# Reshaping a nanobody's interface with RraB

The target was the ribonuclease E inhibitor RraB from an unclassified Nocardioides, possibly a single domain of it: MPIERPRPPQRPFDTGHAGDDEQLTQMSEQRHLVTPRRWTHFLFFPDEAVAHAVGAERGVEWQIDVLATPDSSGWTLQLTRDAVQVSALAVKQARADFTVLAQSRGGEYDGWRAWL

The starting binder was a 123-residue nanobody: QVQLVESGGGLVQAGGSLRLSCTASGRTSGIQVIAWFRQAPGKERDRVSAILWKTGVTWYHDSVKGRFTISRDNAKNTVYLQMNSLKPEDTAVYYCAARVRLRPNSPDTYVYWGQGTQVTVSS

In silico complex, binder last:
Amino acid sequence: MPIERPRPPQRPFDTGHAGDDEQLTQMSEQRHLVTPRRWTHFLFFPDEAVAHAVGAERGVEWQIDVLATPDSSGWTLQLTRDAVQVSALAVKQARADFTVLAQSRGGEYDGWRAWL
Amino acid sequence: QVQLVESGGGLVQAGGSLRLSCTASGRTSGIQVIAWFRQAPGKERDRVSAILWKTGVTWYHDSVKGRFTISRDNAKNTVYLQMNSLKPEDTAVYYCAARVRLRPNSPDTYVYWGQGTQVTVSS
């Protein structure tokens, strides 16, 4: 008779960012880390022209959207790629790269979302 | 929750100066940006200046560059707007606002507003 296959022990993610670890855990529990996803990163800038300039620098690799925040406090640059297999390593590398990118241009990295 | 209290508004003659203060209290650790807005009668509310909470990076609308200076006193959780060389067109109600992150890995935010302080610049 089929014996219940043991699941591997669920290990905490350790990217160095608790919010990313939490989101990765939730995605792993839903088996979302094994299928391709639309992956969007959010960078905040107080200056609209800066948001567009940063987006243009990344436009070869990423789909670019620049949106005013609803409160008019600044602009969000969205960087999107389709069909990405999101991994803890990819998330850690992206946070490091986008944090440096945003901060060097007077902004902040606001994190990421992944979906279908 | 974040509360913001503005002070420092008033009546001043053209060419004069005022310093506005915005003191933040409550759960201030999530603040991303403090910004000053102004709204003159019959006009839209416009962003005047902003300061990133952690880094101190500043932004100014072109109409106030060189005349206004935004700064932060970290020990007092207070942001200042020093307004020099005031003009009658600077007359407005000035509001401070705080954009606060809801989660560290998400763009989701909530914005808290002060009650506003009147600045009137007479010729």
């Amino acid at each position: 008779m089929p014996i219940e296959r043991p699941r591997p022990p669920q290990r905490p993610f350790d990217t160095g960012h608790a919010g990313d670890d939490e989101q990765l855990t939730q995605m792993s529990e839903q088996r979302h880390l094994v299928t391709p996803r639309r992956w969007t990163h959010f960078l905040f800038f107080p200056d609209e022209a800066v948001a567009h300039a940063v987006g243009a620098e990344r436009g070869v690799e990423w789909q670019i959207d620049v949106l005013a925040t609803p409160d008019s406090s600044g602009w969000t640059l969205q960087l999107t790629r389709d069909a990405v297999q999101v991994s803890a390593l990819a998330v850690k590398q992206a946070r490091a790269d986008f944090t440096v990118l945003a901060q060097s241009r007077g902004g902040e990295y606001d994190g990421w979302r992944a979906w279908l | 929750q974040v509360q913001l209290v503005e002070s420092g508004g008033g009546l001043v003659q053209a060419g004069g100066s005022l310093r506005l203060s915005c003191t933040a209290s409550g759960r201030t650790s999530g603040i991303q940006v403090i910004a000053w807005f102004r709204q003159a009668p019959g006009k839209e509310r416009d962003r005047v200046s902003a300061i990133l909470w952690k880094t101190g990076v500043t932004w100014y609308h072109d109409s106030v560059k060189g005349r206004f200076t935004i700064s932060r006193d970290n020990a007092k959780n207070t942001v200042y707007l020093q307004m020099n060389s005031l003009k009658p067109e600077d007359t407005a109600v000035y509001y401070c606002a705080a954009r606060v992150r809801l989660r560290p890995n998400s763009p989701d935010t909530y914005v808290y507003w002060g009650q506003g302080t009147q600045v009137t610049v007479s010729s």

The site on the target spanned a sheet carrying Phe42, Phe44 and the stretch from Glu108 to Arg113, a loop from Thr69 to Ser73, and a helical patch around Gly19 and Gln23. The nanobody approached it with all three of its binding loops, CDR1, CDR2 and CDR3, and some framework. Residues are numbered sequentially along each chain, and every substitution belongs to the binder. All the structures and outcomes we will look at were computed, and none was tested in the laboratory.

## 1. K54R+V111F

This first pair was predicted to be advantageous over the start. In CDR3, Val111 had rested against the target's Asp71, and the larger phenylalanine reached Ser73 too, perhaps covering that loop better. In CDR2, position 54 stayed peripheral, grazing target Glu108 and now Gln103. Although the binder's Arg99 lost its hydrogen bond to Ser73 and its salt bridge to Asp110, both substitutions were carried forward.

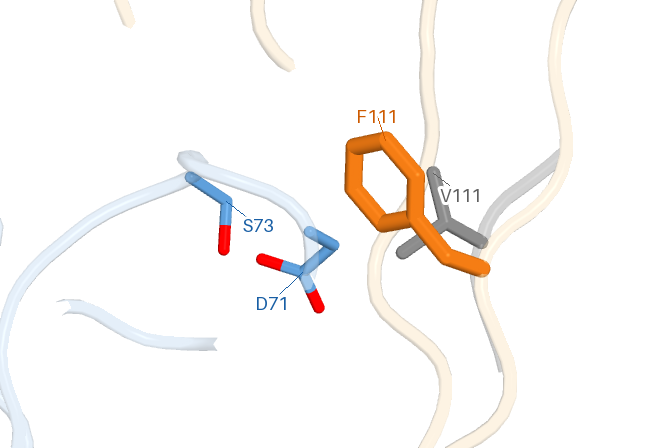
V111F beside target Asp71 and Ser73, with the old side chain in gray, the new one in orange and target residues in blue. Dashes in these pictures mark polar contacts in a single prediction; some don't hold up in repeat predictions, and the text doesn't count them.

## 2. Q32T+S106T+F111I

Against the best design so far, these substitutions were predicted to be severely damaging. Gln32 in CDR1 had lain against target Phe44 and hydrogen-bonded to Glu108 and Asp110. The shorter threonine only brushed Glu108, a plausible source of the harm. In CDR3, Thr106 remained as marginal as the serine, while Ile111 lost target Ser73. The binder's Arg99 also left Thr69 and switched its salt bridge from Asp71 to Asp110.

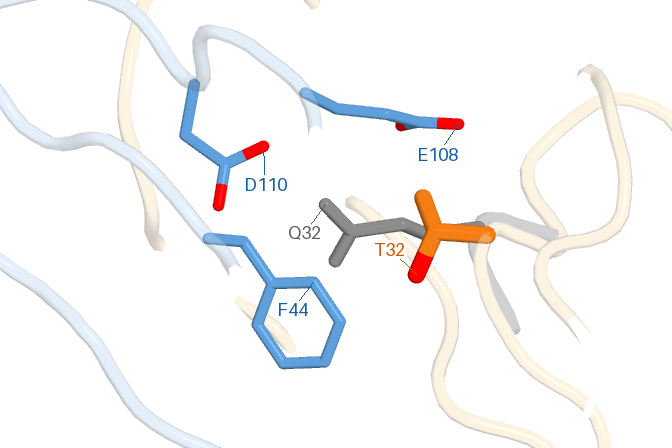
Q32T with target Phe44, Glu108 and Asp110.

## 3. L52A+V57I+R101K

The prediction for this design was strongly damaging. No reliable binding arrangement emerged, so we can reason only from the old contacts. In CDR2, Leu52 had sat against target Gly107 and Glu108, and Val57 against Gly106. In CDR3, Arg101 had formed salt bridges with Glu108 and Asp110. Lysine keeps the charge but lacks arginine's broad, forked tip, and alanine gives up most of leucine's surface. Either could have mattered.

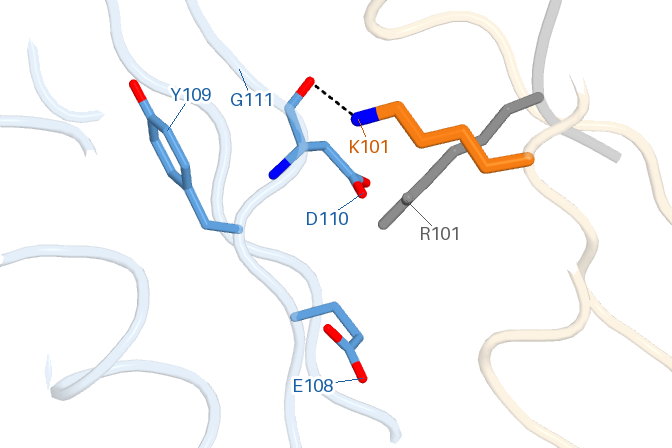
R101K beside the target strand from Glu108 to Gly111.

## 4. L52M+W59V+R99N

These three were also predicted to be highly damaging, leaving the nanobody's placement uncertain. Trp59 in CDR2 had covered target Pro46 and Asp47, and Arg99 in CDR3 had stretched along Phe44, Thr69 and Ser73 while pairing with Asp71. Valine offers much less surface, and asparagine neither the reach nor the charge. The milder swap to methionine at 52 could not be judged separately.

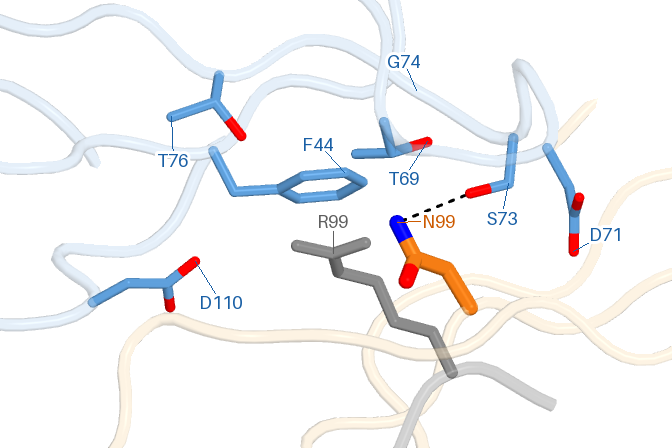
R99N among target Phe44, Thr69, Asp71, Ser73 and Asp110.

## 5. Q32H+F111K

Together, these were predicted to be very damaging, and the model could not settle on a complex. Histidine may have been too rigid to reproduce Gln32's hydrogen bonds to target Glu108 and Asp110. A lysine near target Asp71 sounds attractive, but it replaced a ring that had rested on that loop, and any charge benefit failed to rescue the pair.

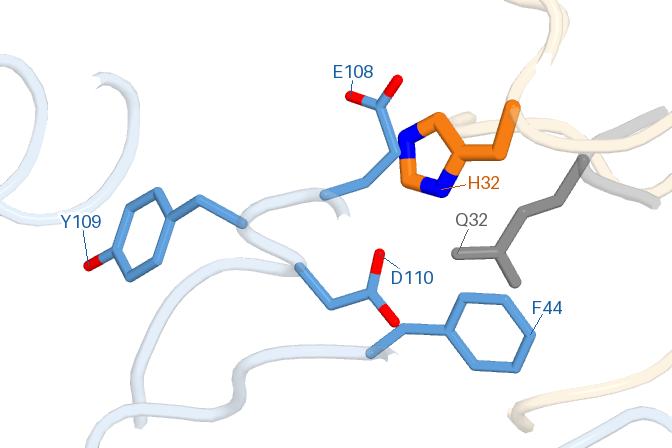
Q32H with target Phe44, Glu108, Tyr109 and Asp110.

## 6. R101G+P107E

A heavily damaging effect was predicted for this CDR3 pair, with no trustworthy docking. Glycine removed the side chain that had bridged target Glu108 and Asp110. Glutamate put a negative charge where Pro107 had nestled against target Phe42 and Arg113. Both substitutions also free the backbone, so the loop may have lost its shape.

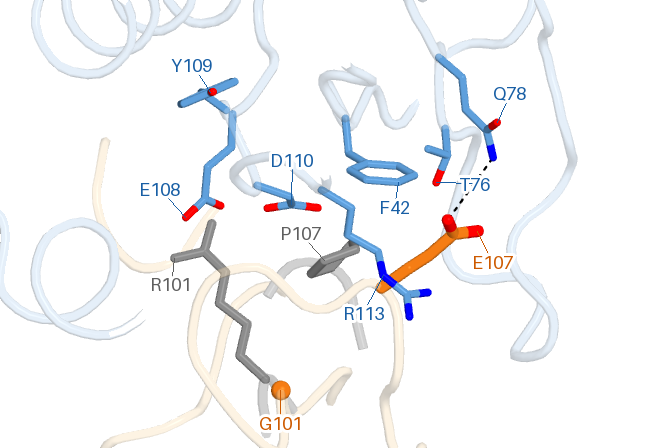
P107E and R101G near target Phe42, Glu108, Asp110 and Arg113.

## 7. R54P+V57L+R99D

This design was predicted to be deeply damaging, and its position on the target was unresolved. Aspartate reversed the charge of Arg99, the partner of target Asp71, which would be expected to turn attraction into repulsion. In CDR2, proline may have distorted the backbone at the lightly engaged position 54, while leucine changed the shape facing target Gly106.

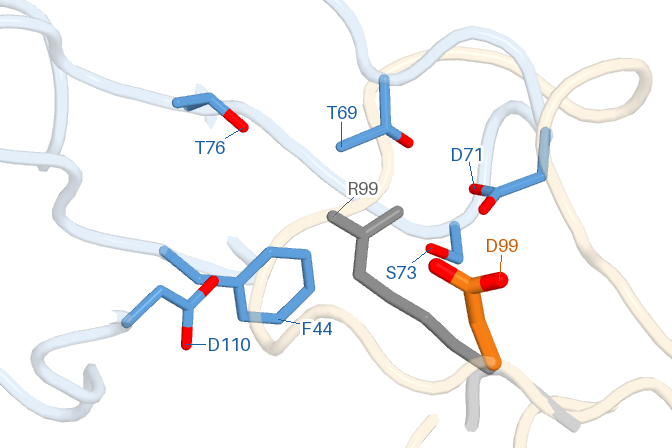
R99D, laid onto the earlier design's pose, with target Phe44, Thr69, Asp71 and Asp110.

## 8. R101N+D108A

Here too the prediction was severely damaging, without a dependable structure. The binder's Arg101 had paired with target Glu108 and Asp110, and the binder's Asp108 with target Arg113. Neutral replacements cannot form those salt bridges, suggesting that matching charges along this strand mattered, though we cannot say which loss cost more.

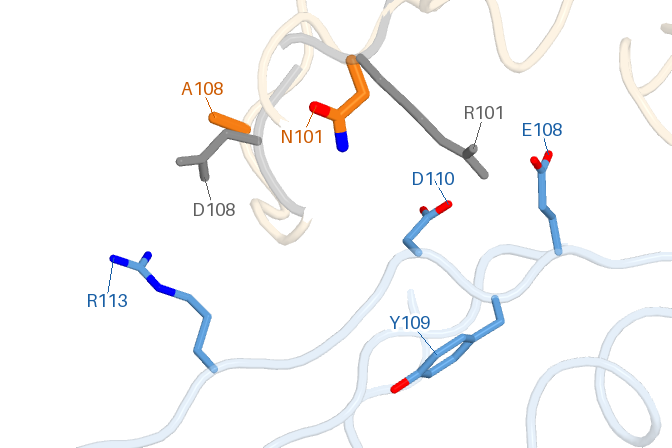
R101N and D108A with target Glu108, Tyr109, Asp110 and Arg113.

## 9. N105G+F111I

This pair was predicted to be tolerated, about level with the best design so far, and was not carried forward. Asn105 in CDR3 had touched target Gly19 and hydrogen-bonded to its backbone, whereas glycine made only glancing contacts nearby. Ile111 kept target Asp71 but lost Ser73, and the binder's Arg99 regained its salt bridge to Asp110. Since F111I also appeared in design 2, the damage there more likely involved Q32T or S106T.

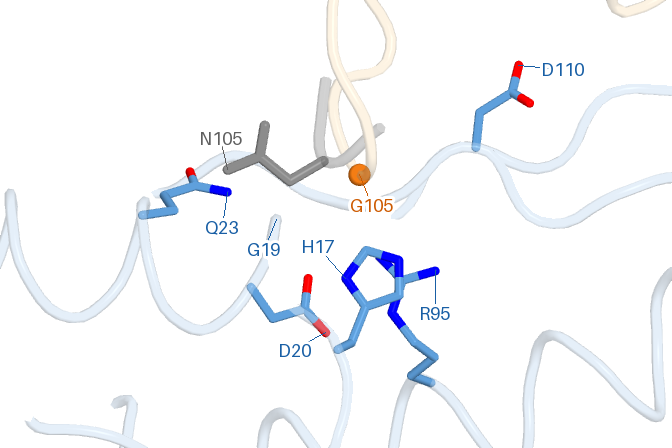
N105G near target His17, Gly19, Asp20, Gln23, Arg95 and Asp110.

## 10. L52S+V57T+N105D

These substitutions were predicted to be strongly damaging, and no convincing complex formed in the model. Serine and threonine put polar groups where Leu52 and Val57 had covered the target from Gly106 to Glu108. Aspartate replaced the asparagine that had bonded to target Gly19, and its charge may have been unwelcome near Asp20 and Glu22.

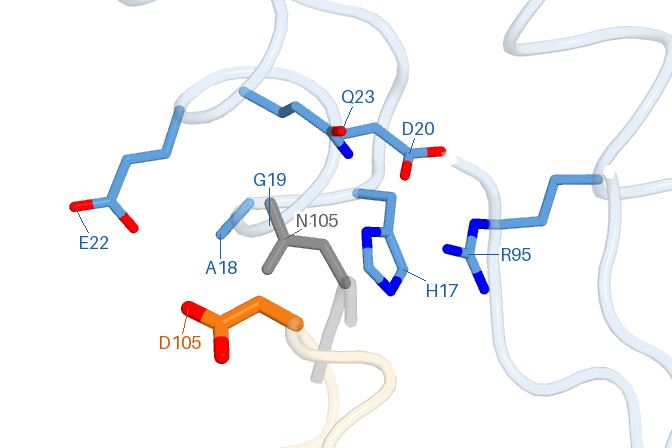
N105D near target Gly19, Asp20, Glu22, Gln23 and Arg95.

## 11. L52N+R103L

The predicted effect was again very damaging, with the binding mode left undefined. Asparagine made position 52 polar where leucine had lain against target Gly107 and Glu108. In CDR3, leucine removed the charge through which Arg103 had paired with target Glu22. From this design alone, either could have been responsible.

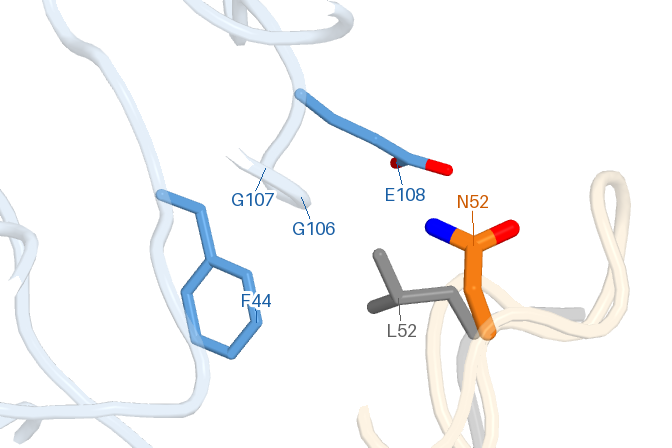
L52N, laid onto the earlier design's pose, with target Phe44, Gly106, Gly107 and Glu108.

## 12. R103N+N105S+S106A

This CDR3 trio was predicted to be highly advantageous, and it became the best design so far. Ser105 stayed against target Gly19, hydrogen-bonded to Asp20 and Gln23, and used its backbone to bond with Gln23 and the backbone of Trp112. Ala106 leaned on target Arg113 and made a backbone-to-backbone hydrogen bond with Asp110, where serine had only skimmed both. Smaller side chains may have let the loop settle closer, although no substitution was isolated.

The binder's Arg99 regained its salt bridge to Asp110, and Arg101 gave up Glu108 while engaging Asp110 more fully. Asn103 had no consistent partner, so the salt bridge to target Glu22 was dispensable here, which casts suspicion on L52N in design 11.

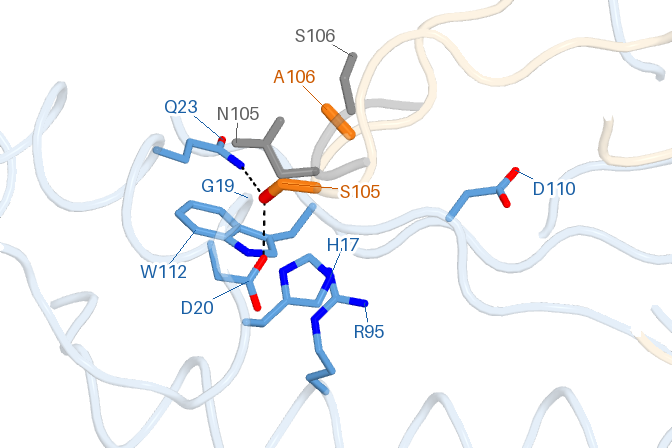
N105S and S106A with target Gly19, Asp20, Gln23, Asp110 and Trp112.

## 13. R101P+P107Y

Relative to design 12, this pair was predicted to be severely damaging, and the nanobody could not be placed reliably. Proline could supply neither Arg101's salt bridge to target Asp110 nor its hydrogen bond to that residue's backbone. Tyrosine may have been too bulky where the compact Pro107 had met target Phe42.

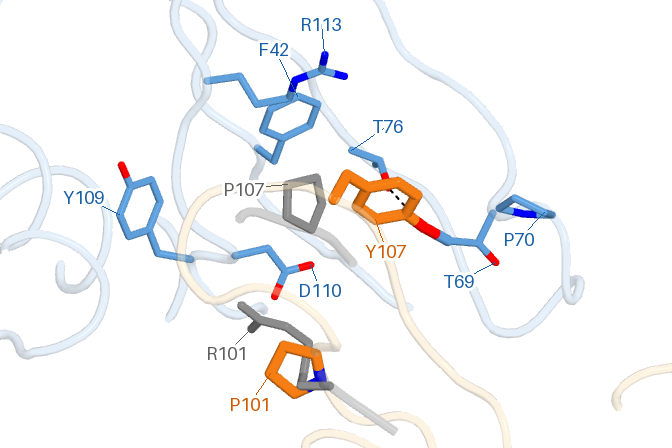
P107Y and R101P near target Phe42, Tyr109, Asp110 and Arg113.

## 14. T109D+F111L

These CDR3 substitutions were predicted to be highly damaging. Thr109 had only grazed target Asp71, but aspartate put a negative charge near target Asp110, probably causing repulsion. Leu111 kept Asp71 and lost Ser73. The disturbance also spread along the loop: the binder's Pro104, Ser105 and Asp108 lost their links to target Arg95, Asp20 and Arg113, respectively.

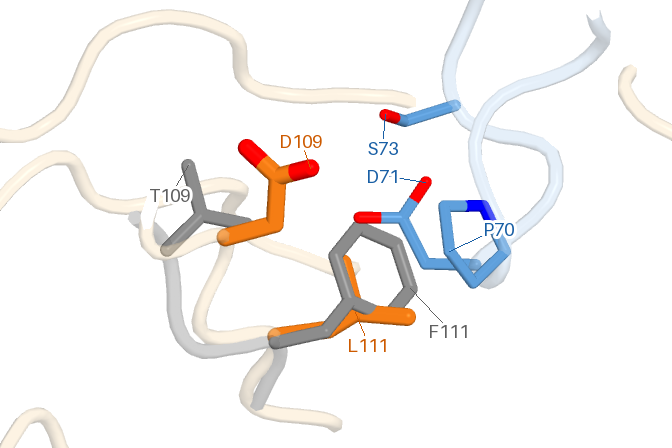
F111L and T109D beside target Pro70, Asp71 and Ser73.

## 15. R54N+R99H

This combination was predicted to be strongly damaging. His99 still touched target Thr69 and Ser73 and hydrogen-bonded to Asp71 and Ser73, but it lost Phe44 and the salt bridges to Asp71 and Asp110. A shorter, mostly neutral ring seems a poor stand-in for arginine here. Asn54 shed contacts that were already faint, and the binder's Phe111 slipped off Ser73.

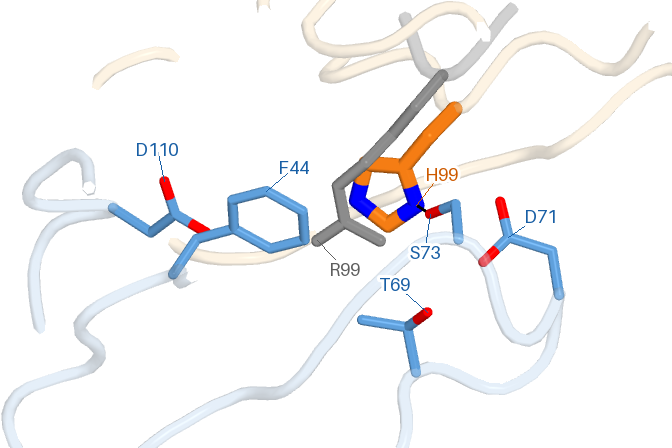
R99H with target Phe44, Thr69, Asp71, Ser73 and Asp110.

## 16. R99K+P107F

A very damaging result was predicted, with no credible arrangement of the two proteins. Lysine preserved the charge at 99 but perhaps could not span target Asp71 and Asp110 as arginine had. Phenylalanine, like tyrosine earlier, replaced Pro107 beside target Phe42 and may have crowded that spot or loosened the loop.

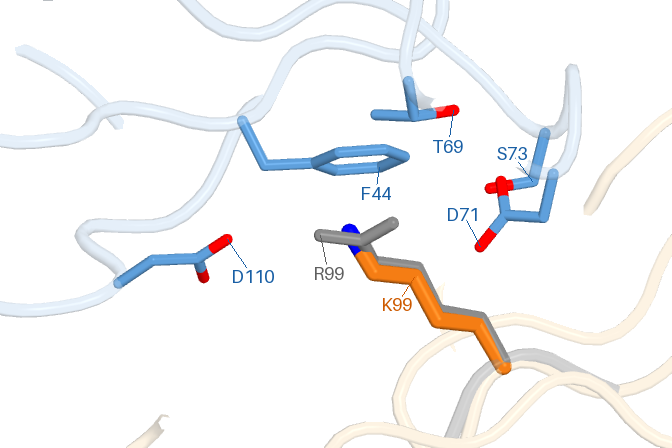
R99K, laid onto the earlier design's pose, with target Phe44, Thr69, Asp71, Ser73 and Asp110.

## 17. T109F+F111Y

This aromatic pair was predicted to be advantageous and was kept. Phe109 lay against target Asp110, adding surface without the negative charge that aspartate had brought. Tyr111 retained target Asp71 and traded Ser73 for Pro70. Elsewhere in the binder, Ala35 met Ser73, framework Trp113 met Asp71, and Arg101 recovered its salt bridge to Glu108 while losing its bond to Asp110's backbone. Arg99 released Asp71 and Ser73. Broader coverage of the target loop may have outweighed those losses.

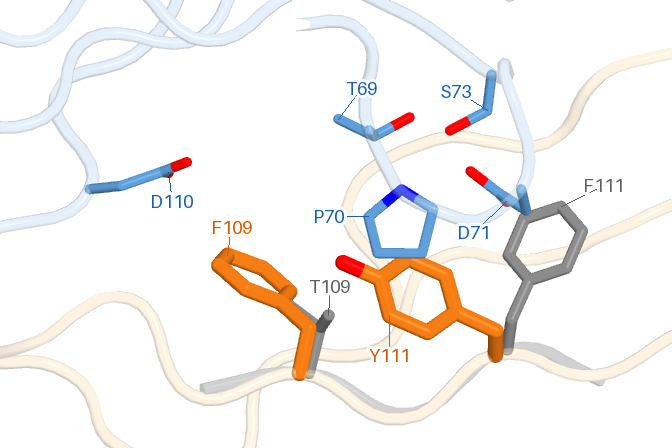
F111Y and T109F with target Thr69, Pro70, Asp71, Ser73 and Asp110.

## What this target wants

Design 17 was the best overall, with a confidently modelled interface and a large predicted advantage over the start. It carried K54R+R103N+N105S+S106A+T109F+V111Y: QVQLVESGGGLVQAGGSLRLSCTASGRTSGIQVIAWFRQAPGKERDRVSAILWRTGVTWYHDSVKGRFTISRDNAKNTVYLQMNSLKPEDTAVYYCAARVRLNPSAPDFYYYWGQGTQVTVSS

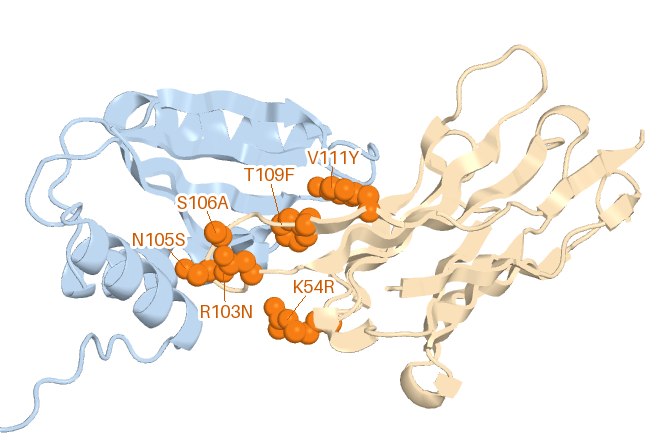
The whole final complex, with the target in pale blue, the binder in pale orange and side chains that differ from the start as orange spheres.

The predictions favor a binder that answers the target's Glu108 and Asp110 with arginines at 99 and 101 and a glutamine at 32, and answers target Arg113 with an aspartate at 108. They favor nonpolar cover from the binder's Leu52, Val57 and Trp59 around target Phe44, Pro46 and Gly106, and a compact Pro107 against Phe42. Framework Phe37 and Arg47, never varied, held the target's Ser72 and Ser73. Within CDR3, the favored pattern is small residues at 105 and 106, where the backbone bonds to the target, and aromatic rings at 109 and 111.

The predictions argue against replacing Arg99 or Arg101, even with lysine, against a small or polar residue at 52, against bulk at 107, and against negative charge at 99, 105, 107 or 109. Because every design combined substitutions, these remain inferences about individual positions, and whether any of these nanobodies binds is still unknown.